# Side-chain preferences of a nanobody designed against thioredoxin domain-containing protein 9

The target is thioredoxin domain-containing protein 9 from the obscura group.

Target sequence: MKAENNKKLFDEKEFFEMASHTPNIVVLFYQTGNQGCRIMDWHLKLLAAKHLEAKFCKLNIERAGFLQKRLRIEVIPEILLVKDSTTADFIVGFQDVNFSTEMLECRIARSGTISYNGDLSKSSDVKRILG

Starting nanobody, numbered sequentially rather than by an antibody scheme: DVQLVESGGGLVQPGGSLRLSCAASGFTFSDQAMGWFRQAPGKEREFIGAIKGSGGITYYADSEQGRFTISRDNSKNTLYLQMNSLRPEDTAVYYCAKILLIIVNGRFDVYVNYWGQGTLVTVSS

Predicted structure:
Amino acid sequence: MKAENNKKLFDEKEFFEMASHTPNIVVLFYQTGNQGCRIMDWHLKLLAAKHLEAKFCKLNIERAGFLQKRLRIEVIPEILLVKDSTTADFIVGFQDVNFSTEMLECRIARSGTISYNGDLSKSSDVKRILG
Amino acid sequence: DVQLVESGGGLVQPGGSLRLSCAASGFTFSDQAMGWFRQAPGKEREFIGAIKGSGGITYYADSEQGRFTISRDNSKNTLYLQMNSLRPEDTAVYYCAKILLIIVNGRFDVYVNYWGQGTLVTVSS
């Protein structure tokens, strides 16, 4: 049964509740009306349908004050990767319009949060998008 | 259901040592970051340290002075706290916790998902 992938969480309380029983999570921090966030969300929606071994979700940064402060989230979009109940990695936003869904997939898989059937060395670096 | 049961507390003289255990059940222990806290009489709960699920990496509160060591045995679903050179000010109820470990640029924080019941440690001559 396919779960509701790429779920929009209401606030960070919902994230912490999910994290209490879900060890592997991919979280997109977003702002409404941000084009970079829409592009990232599109890629993550595709990956969420493919990768049921991890919980994909998204959270409006304006409703995530504790997480924003503790993770030092200063640029949106930003992706948090949680592996085994520990924050494992961060993916900052993209400037390069050439990145693909598979490049993002490979980059996420380097954290161990999802499985990737290809060569992990082929992932590209992603750069913070500065607003 | 998540259960965290601490043991090994008791009365110990200053300068002594004590090893606390936390038996965990109701979840996959090796997938979970764990932590130790304590609460002295009349004080708020104080973070001592945390350990990643793999057991190789530990994080201690800035106030920690190297007398306490956190370890785990994933084959026994057990978390440990080794306390050495105990002092009267270490008197507290000690709690293990199932946590989300938050690491950013070498700094860390914790969010507690579940608390244990606690075990009392009294350090007195």

All structures and binding outcomes described here are computed rather than measured.

## Round 1: L100N+D109N

Both edits lie in the binder's CDR3, where L100 rests against target F15, F16 and S85, and D109 forms a salt bridge with target R70. With L100N+D109N, the binder is predicted to grip the target far less well, so the starting design remains the current lead. The variant cannot be placed reliably on the target. Losing a hydrophobic contact and a charge pair together is a plausible cause, though their effects cannot be separated.

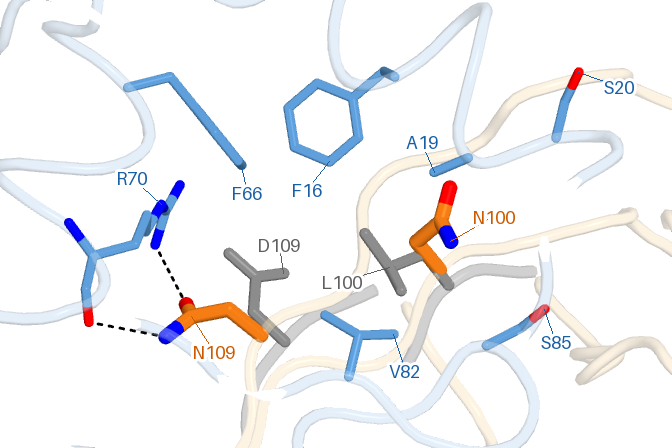
L100N+D109N near target F16, R70 and S85, with old side chains in gray, new ones in orange and target residues in blue. These views use one predicted model apiece and draw its polar contacts as dashes; only those that persist from model to model count as bonds in the text.

## Round 2: Q32F

The binder's Q32, in CDR1, hydrogen-bonds to target S85. Q32F is expected to leave the nanobody binding far more tightly, and this variant becomes the current lead. The phenyl ring lies against target H21, T22, P23 and S85, while binder A33 and I99 gain backbone hydrogen bonds to that serine. The ring probably bridges two stretches of the target and helps seat the neighbouring binder backbone.

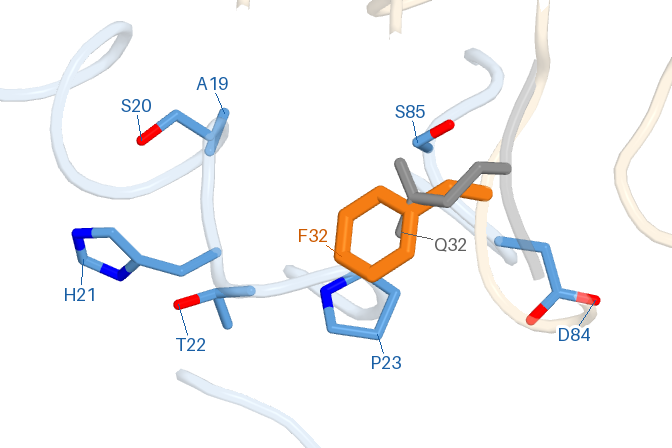
Q32F beside target H21, T22, P23 and S85.

## Round 3: F32Y+I103F

These edits alter the new ring and CDR3 residue I103, which touches target T86 and makes a backbone hydrogen bond to T87. Introducing F32Y+I103F lowers predicted affinity, and neither edit is kept. Binder F103 preserves the isoleucine's contacts, whereas Y32 hydrogen-bonds to the backbone of target H21 and T22 instead of packing there. A hydroxyl may suit this site poorly, but the added bulk at position 103 could also be responsible.

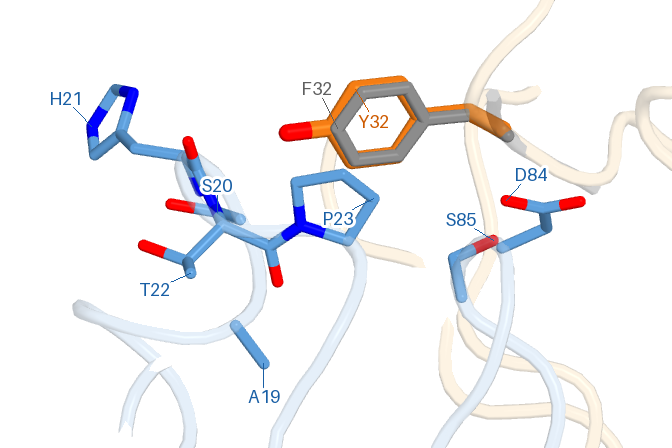
F32Y with target H21, T22, P23 and S85.

## Round 4: F32R

F32R replaces the ring spanning target H21, T22, P23 and S85 with a flexible, charged side chain. The edit is informative because it greatly impairs modelled binding, and F32 stays. Arginine hydrogen-bonds to target S85 and the backbone of A19 and S20, but leaves the H21 to P23 stretch. Binder A33 and I99 also lose their backbone bonds to target S85. Extra polar contacts apparently cannot replace the seating that the ring provides.

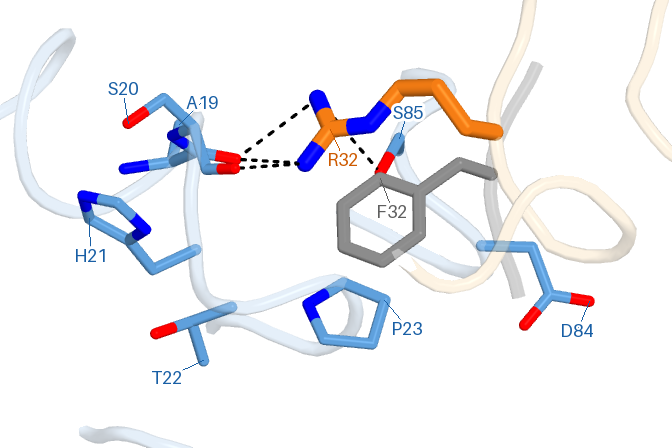
F32R among target A19, S20, P23 and S85.

## Round 5: L100Q

The binder's L100 contacts target F15, F16 and S85. With L100Q, the predicted grip weakens, and the current lead keeps its leucine. Glutamine still reaches target F16 and S85 and adds packing and a backbone hydrogen bond at A19, but no longer meets F15. Burying an amide beside aromatic rings likely costs more in lost hydration than the new bond returns.

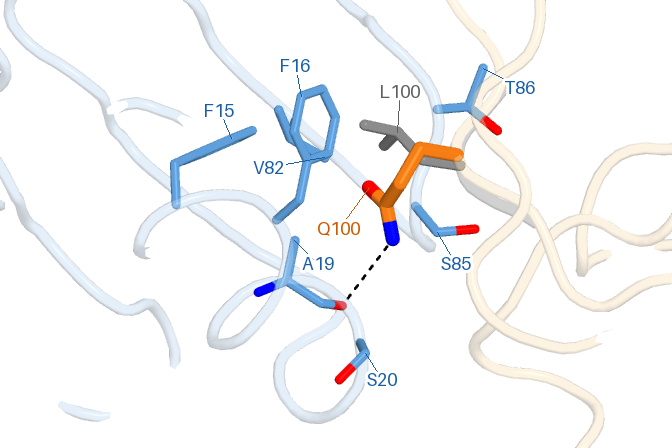
L100Q facing target F15, F16, A19 and S85.

## Round 6: S54R+N105G

The binder's S54, in CDR2, has no lasting target contact, and N105, in CDR3, only grazes target R72. S54R+N105G is computed to tighten binding, and both edits join Q32F in the current lead. R54 forms a salt bridge with target D84, despite the nearby positive charge of target K83, while G105 makes no persistent contact. The salt bridge is an attractive explanation, although glycine could also help by easing the loop's conformation.

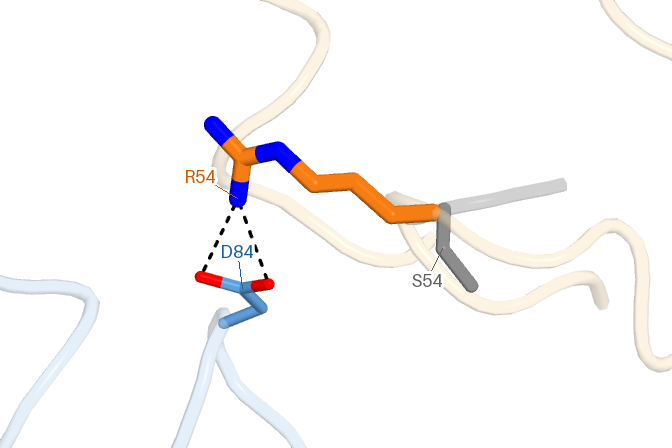
S54R next to target D84.

## Round 7: L101S

In CDR3, L101 pairs its backbone with those of target S85 and T87 and leans on T86. Introducing L101S decreases predicted affinity, so the edit is dropped. Serine retains all these contacts, which therefore do not explain the result. Elsewhere, binder I102 loses its packing against target T87 and binder Y111 reaches target F66, suggesting that leucine may help hold the loop in position.

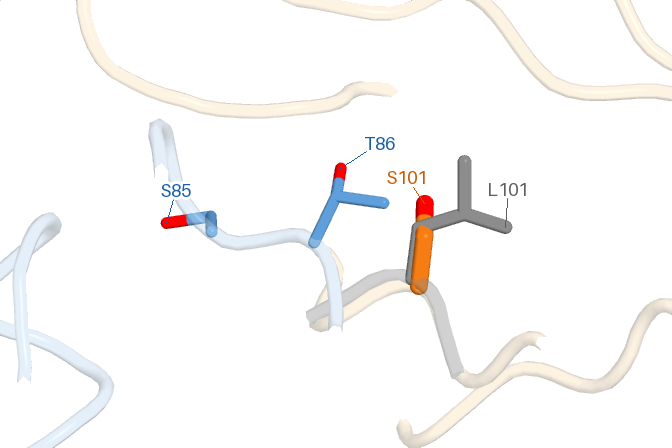
L101S alongside target S85 and T86.

## Round 8: F32Y+I102Y

Here tyrosines replace binder F32, which covers target H21 to P23 and S85, and binder I102, which touches target T87. F32Y+I102Y is notable for severely impairing predicted binding, and the current lead stands. Y32 again trades some packing for bonds to the target backbone, while Y102 extends to target F16 and L71. Both variants carrying F32Y have fared poorly, which casts suspicion on the hydroxyl without isolating it.

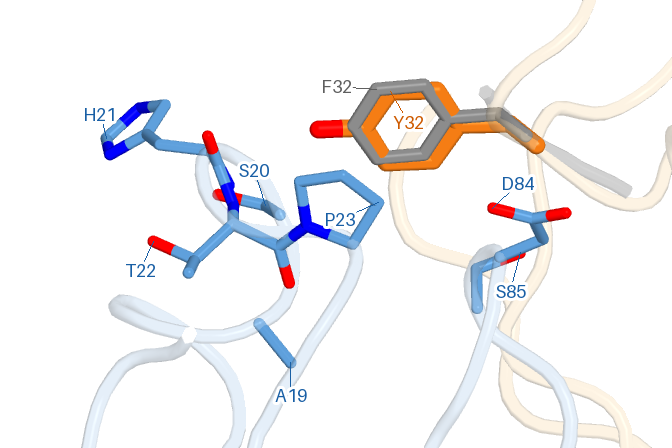
F32Y near target H21, T22, P23 and S85.

## Round 9: D31T+G55D

D31, in CDR1, touches target P23 and sits near the like charge of target D84, whereas G55, in CDR2, has no stable partner. With D31T+G55D, the modelled grip is about the same, and the pair is not adopted. T31 keeps the proline contact, D55 finds no steady partner, and binder R54 gains packing against target D84. Removing one acid while adding another may cancel out, or both edits may matter little.

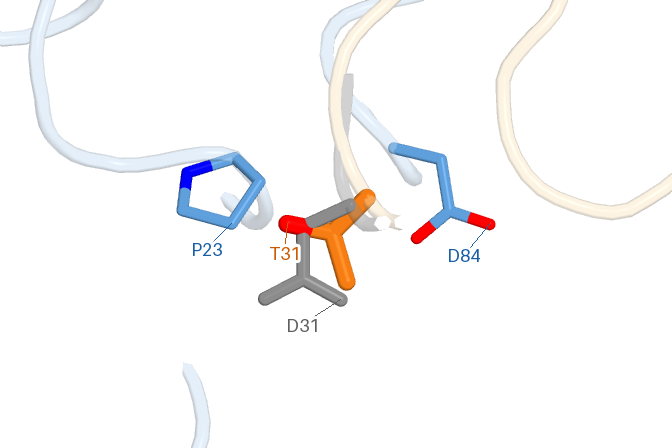
D31T beside target P23 and D84.

## Round 10: A33Y+R54Y

The binder's A33 makes a backbone hydrogen bond to target S85, and its R54 pairs with target D84. A33Y+R54Y is expected to leave binding far weaker and is set aside. Y33 meets target T86 in place of the backbone bond, and Y54 exchanges the salt bridge for a hydrogen bond and packing. Binder I99 and I103 also lose contacts with target S85 and T86, respectively. The two rings may disturb the close fit along this segment.

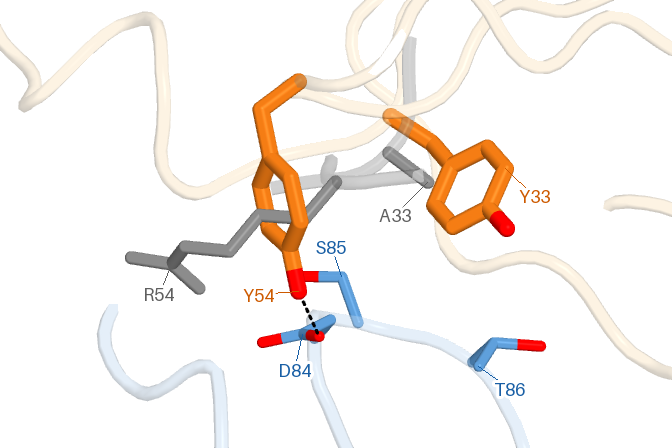
A33Y+R54Y around target D84, S85 and T86.

## Round 11: D31T+N113H

The edit at binder D31, beside target P23 and D84, now accompanies one at CDR3 residue N113, which touches target S20. Introducing D31T+N113H increases predicted affinity, and both edits enter the current lead. H113 lies against target A19 and S20 and hydrogen-bonds to the A19 backbone, while binder F32 also reaches S20. T31 keeps target P23 without repelling D84. The neutral result of round 9 hints that histidine contributes more, but neither edit is tested alone.

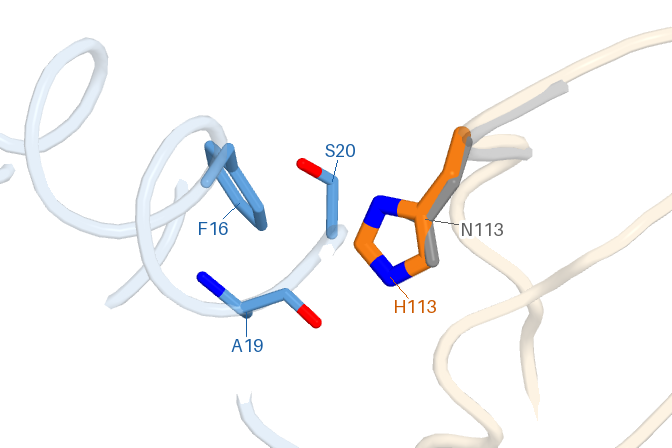
N113H with target F16, A19 and S20.

## Round 12: I102N

I102N puts an amide in place of the binder isoleucine resting on target T87. The edit merits attention because it impairs computed binding, and I102 is retained. Asparagine keeps the contact and adds a hydrogen bond, yet binder V104 leaves target L71 and R72 for T87. Isoleucine may therefore help keep this part of CDR3 directed toward the end of the target helix.

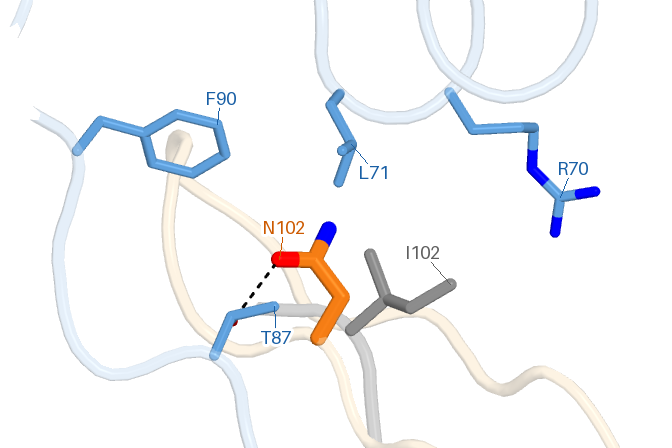
I102N near target R70, L71, T87 and F90.

## Round 13: Y111H+H113E

In CDR3, Y111 lies against target F16, and H113 engages target A19 and S20. With Y111H+H113E, the binder is predicted to hold the target less well, so the current lead is unchanged. H111 still touches the phenylalanine, but E113 keeps only target S20. Losing the packing and hydrogen bond at target A19, or introducing an unpaired charge, could explain the decline, although the smaller ring at position 111 may contribute.

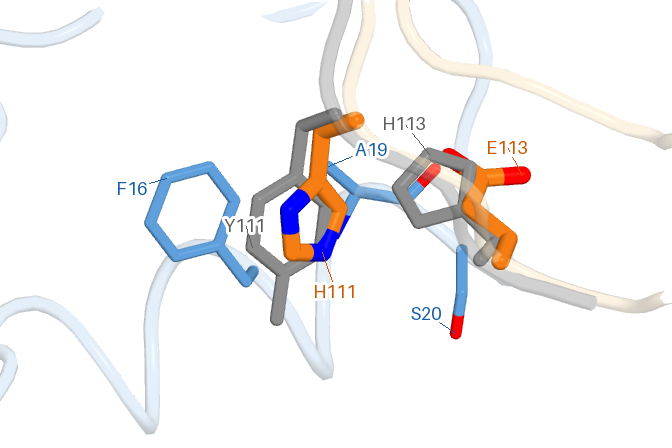
Y111H+H113E beside target F16, A19 and S20.

## Round 14: F32W+H113S

The binder's F32 now spans target S20 to P23 and S85, while its H113 contacts target A19 and S20. F32W+H113S is predicted to leave binding about as tight and is not carried forward. Tryptophan covers the same residues as phenylalanine, and serine gives up target A19 but hydrogen-bonds to S20. Position 32 seems to accommodate a larger ring, though a gain from one edit could mask a loss from the other.

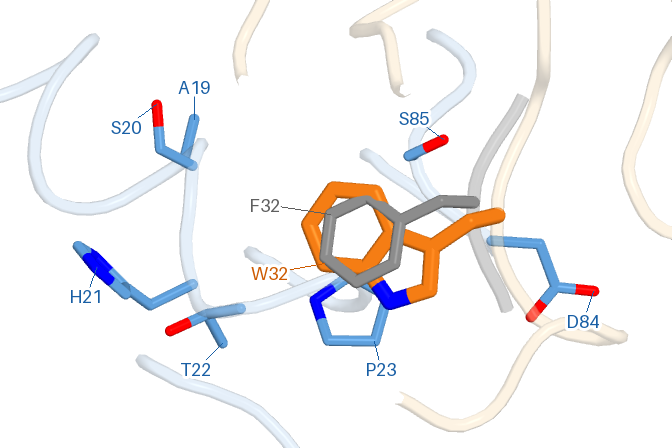
F32W among target S20, H21, T22, P23 and S85.

## Round 15: K98Y+L100Q

In CDR3, K98 hydrogen-bonds to the backbone of target S20, and L100 touches target F16 and S85. Introducing K98Y+L100Q sharply decreases predicted affinity, and both edits are discarded. Y98 preserves the hydrogen bond and adds packing, while Q100 bonds to the backbone of target S85 and loses F16. Since L100Q alone is unfavorable in round 5, lost hydrophobic contact probably accounts for part of the drop, leaving the share of K98Y uncertain.

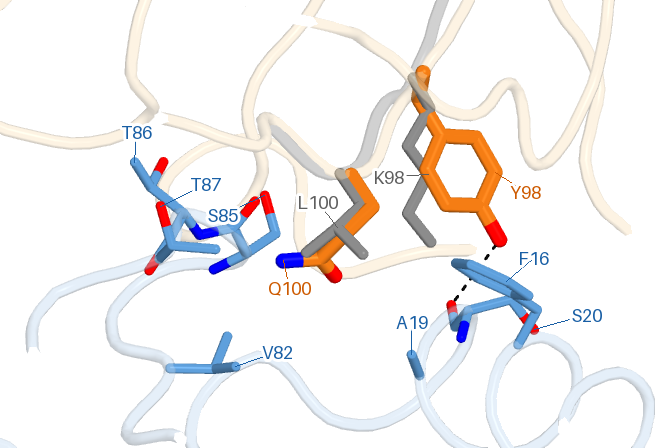
K98Y+L100Q facing target F16, S20 and S85.

## Round 16: Y111N

Y111N removes the binder ring that lies against target F16. The edit is instructive because it scarcely moves modelled binding, and the current lead keeps Y111. The smaller asparagine still reaches target F16, suggesting that this contact does not require an aromatic side chain.

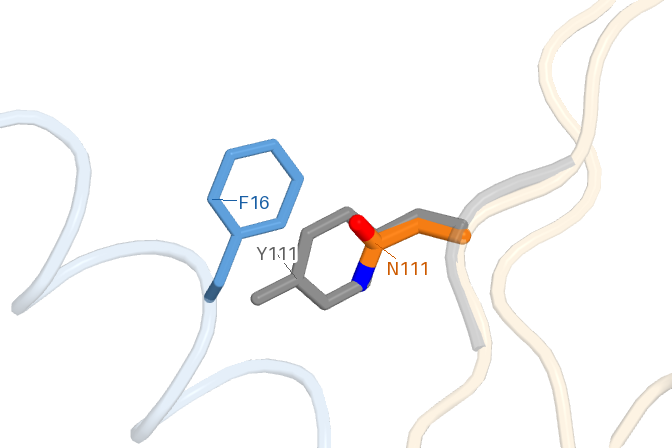
Y111N next to target F16.

## Round 17: K52H+Y114Q

K52, in CDR2, only brushes target T86, and Y114, in CDR3, has similarly slight contact with target S20. With K52H+Y114Q, the predicted grip is essentially unchanged, and neither edit is adopted. H52 remains marginal and Q114 has no sustained contact, consistent with both positions lying at the rim of the interface.

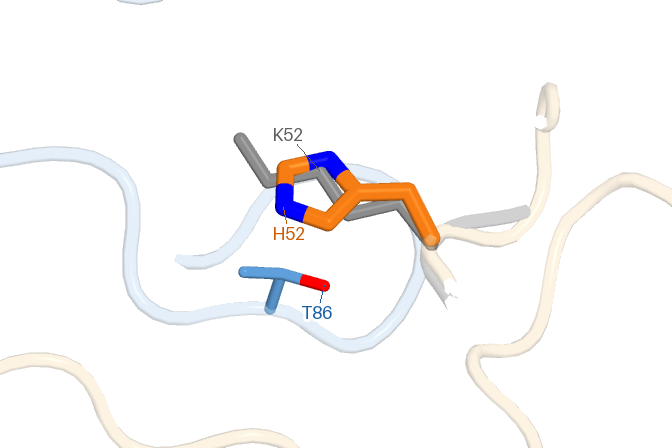
K52H near target T86.

## Round 18: T31V

T31V swaps a hydroxyl for a methyl group on the binder residue touching target P23. The edit is expected to leave the nanobody binding about as tightly, and T31 stays. Valine makes the same contact, so the hydroxyl probably contributes little.

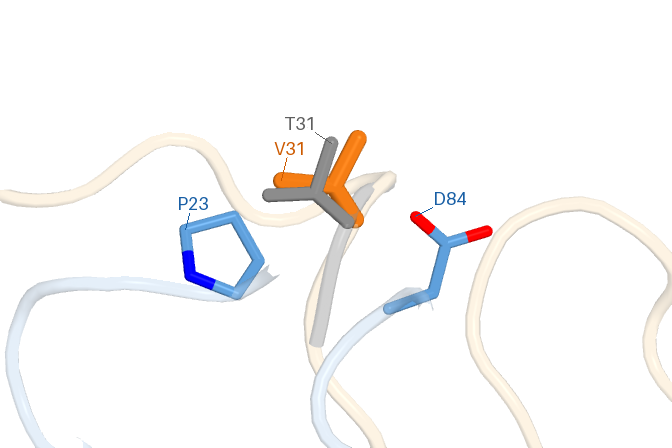
T31V beside target P23 and D84.

## The best design and what the predictions favor

The best design is the current lead from round 11, which carries D31T+Q32F+S54R+N105G+N113H. Its interface is modelled with confidence, and it is predicted to bind far better than the starting nanobody.

Final sequence: DVQLVESGGGLVQPGGSLRLSCAASGFTFSTFAMGWFRQAPGKEREFIGAIKGRGGITYYADSEQGRFTISRDNSKNTLYLQMNSLRPEDTAVYYCAKILLIIVGGRFDVYVHYWGQGTLVTVSS

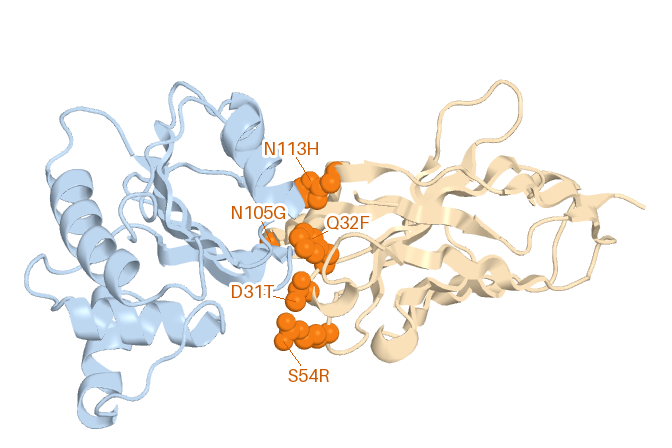
The final complex, with the target in pale blue, the binder in pale orange and side chains that differ from the start as orange spheres.

The predictions favor a binder whose backbone hydrogen-bonds to target S85 and T87 through positions 33, 99, 101 and 103, with hydrophobic side chains around that core. The clearest preference is for phenylalanine at binder position 32, bridging target S20 to P23 and S85. Tryptophan appears tolerated there, whereas glutamine and arginine fare far worse and tyrosine occurs only in losing pairs. In CDR3, the predictions favor leucine at 100, against target F16, and leucine at 101 and isoleucine at 102, along target T86 and T87.

Around this core, the favored binder places R54 against target D84, D109 against target R70, H113 against target A19 and S20, and a small neutral residue at 31 against target P23. These preferences rest mainly on paired edits and are less certain. Binder positions 52, 55, 111 and 114 appear more permissive.

The predictions argue against polar replacements at binder positions 100 to 102 and against paired tyrosines at 33 and 54. They also caution against judging an edit by its new hydrogen bonds, since several variants gain one while losing nonpolar packing, and their predicted binding falls.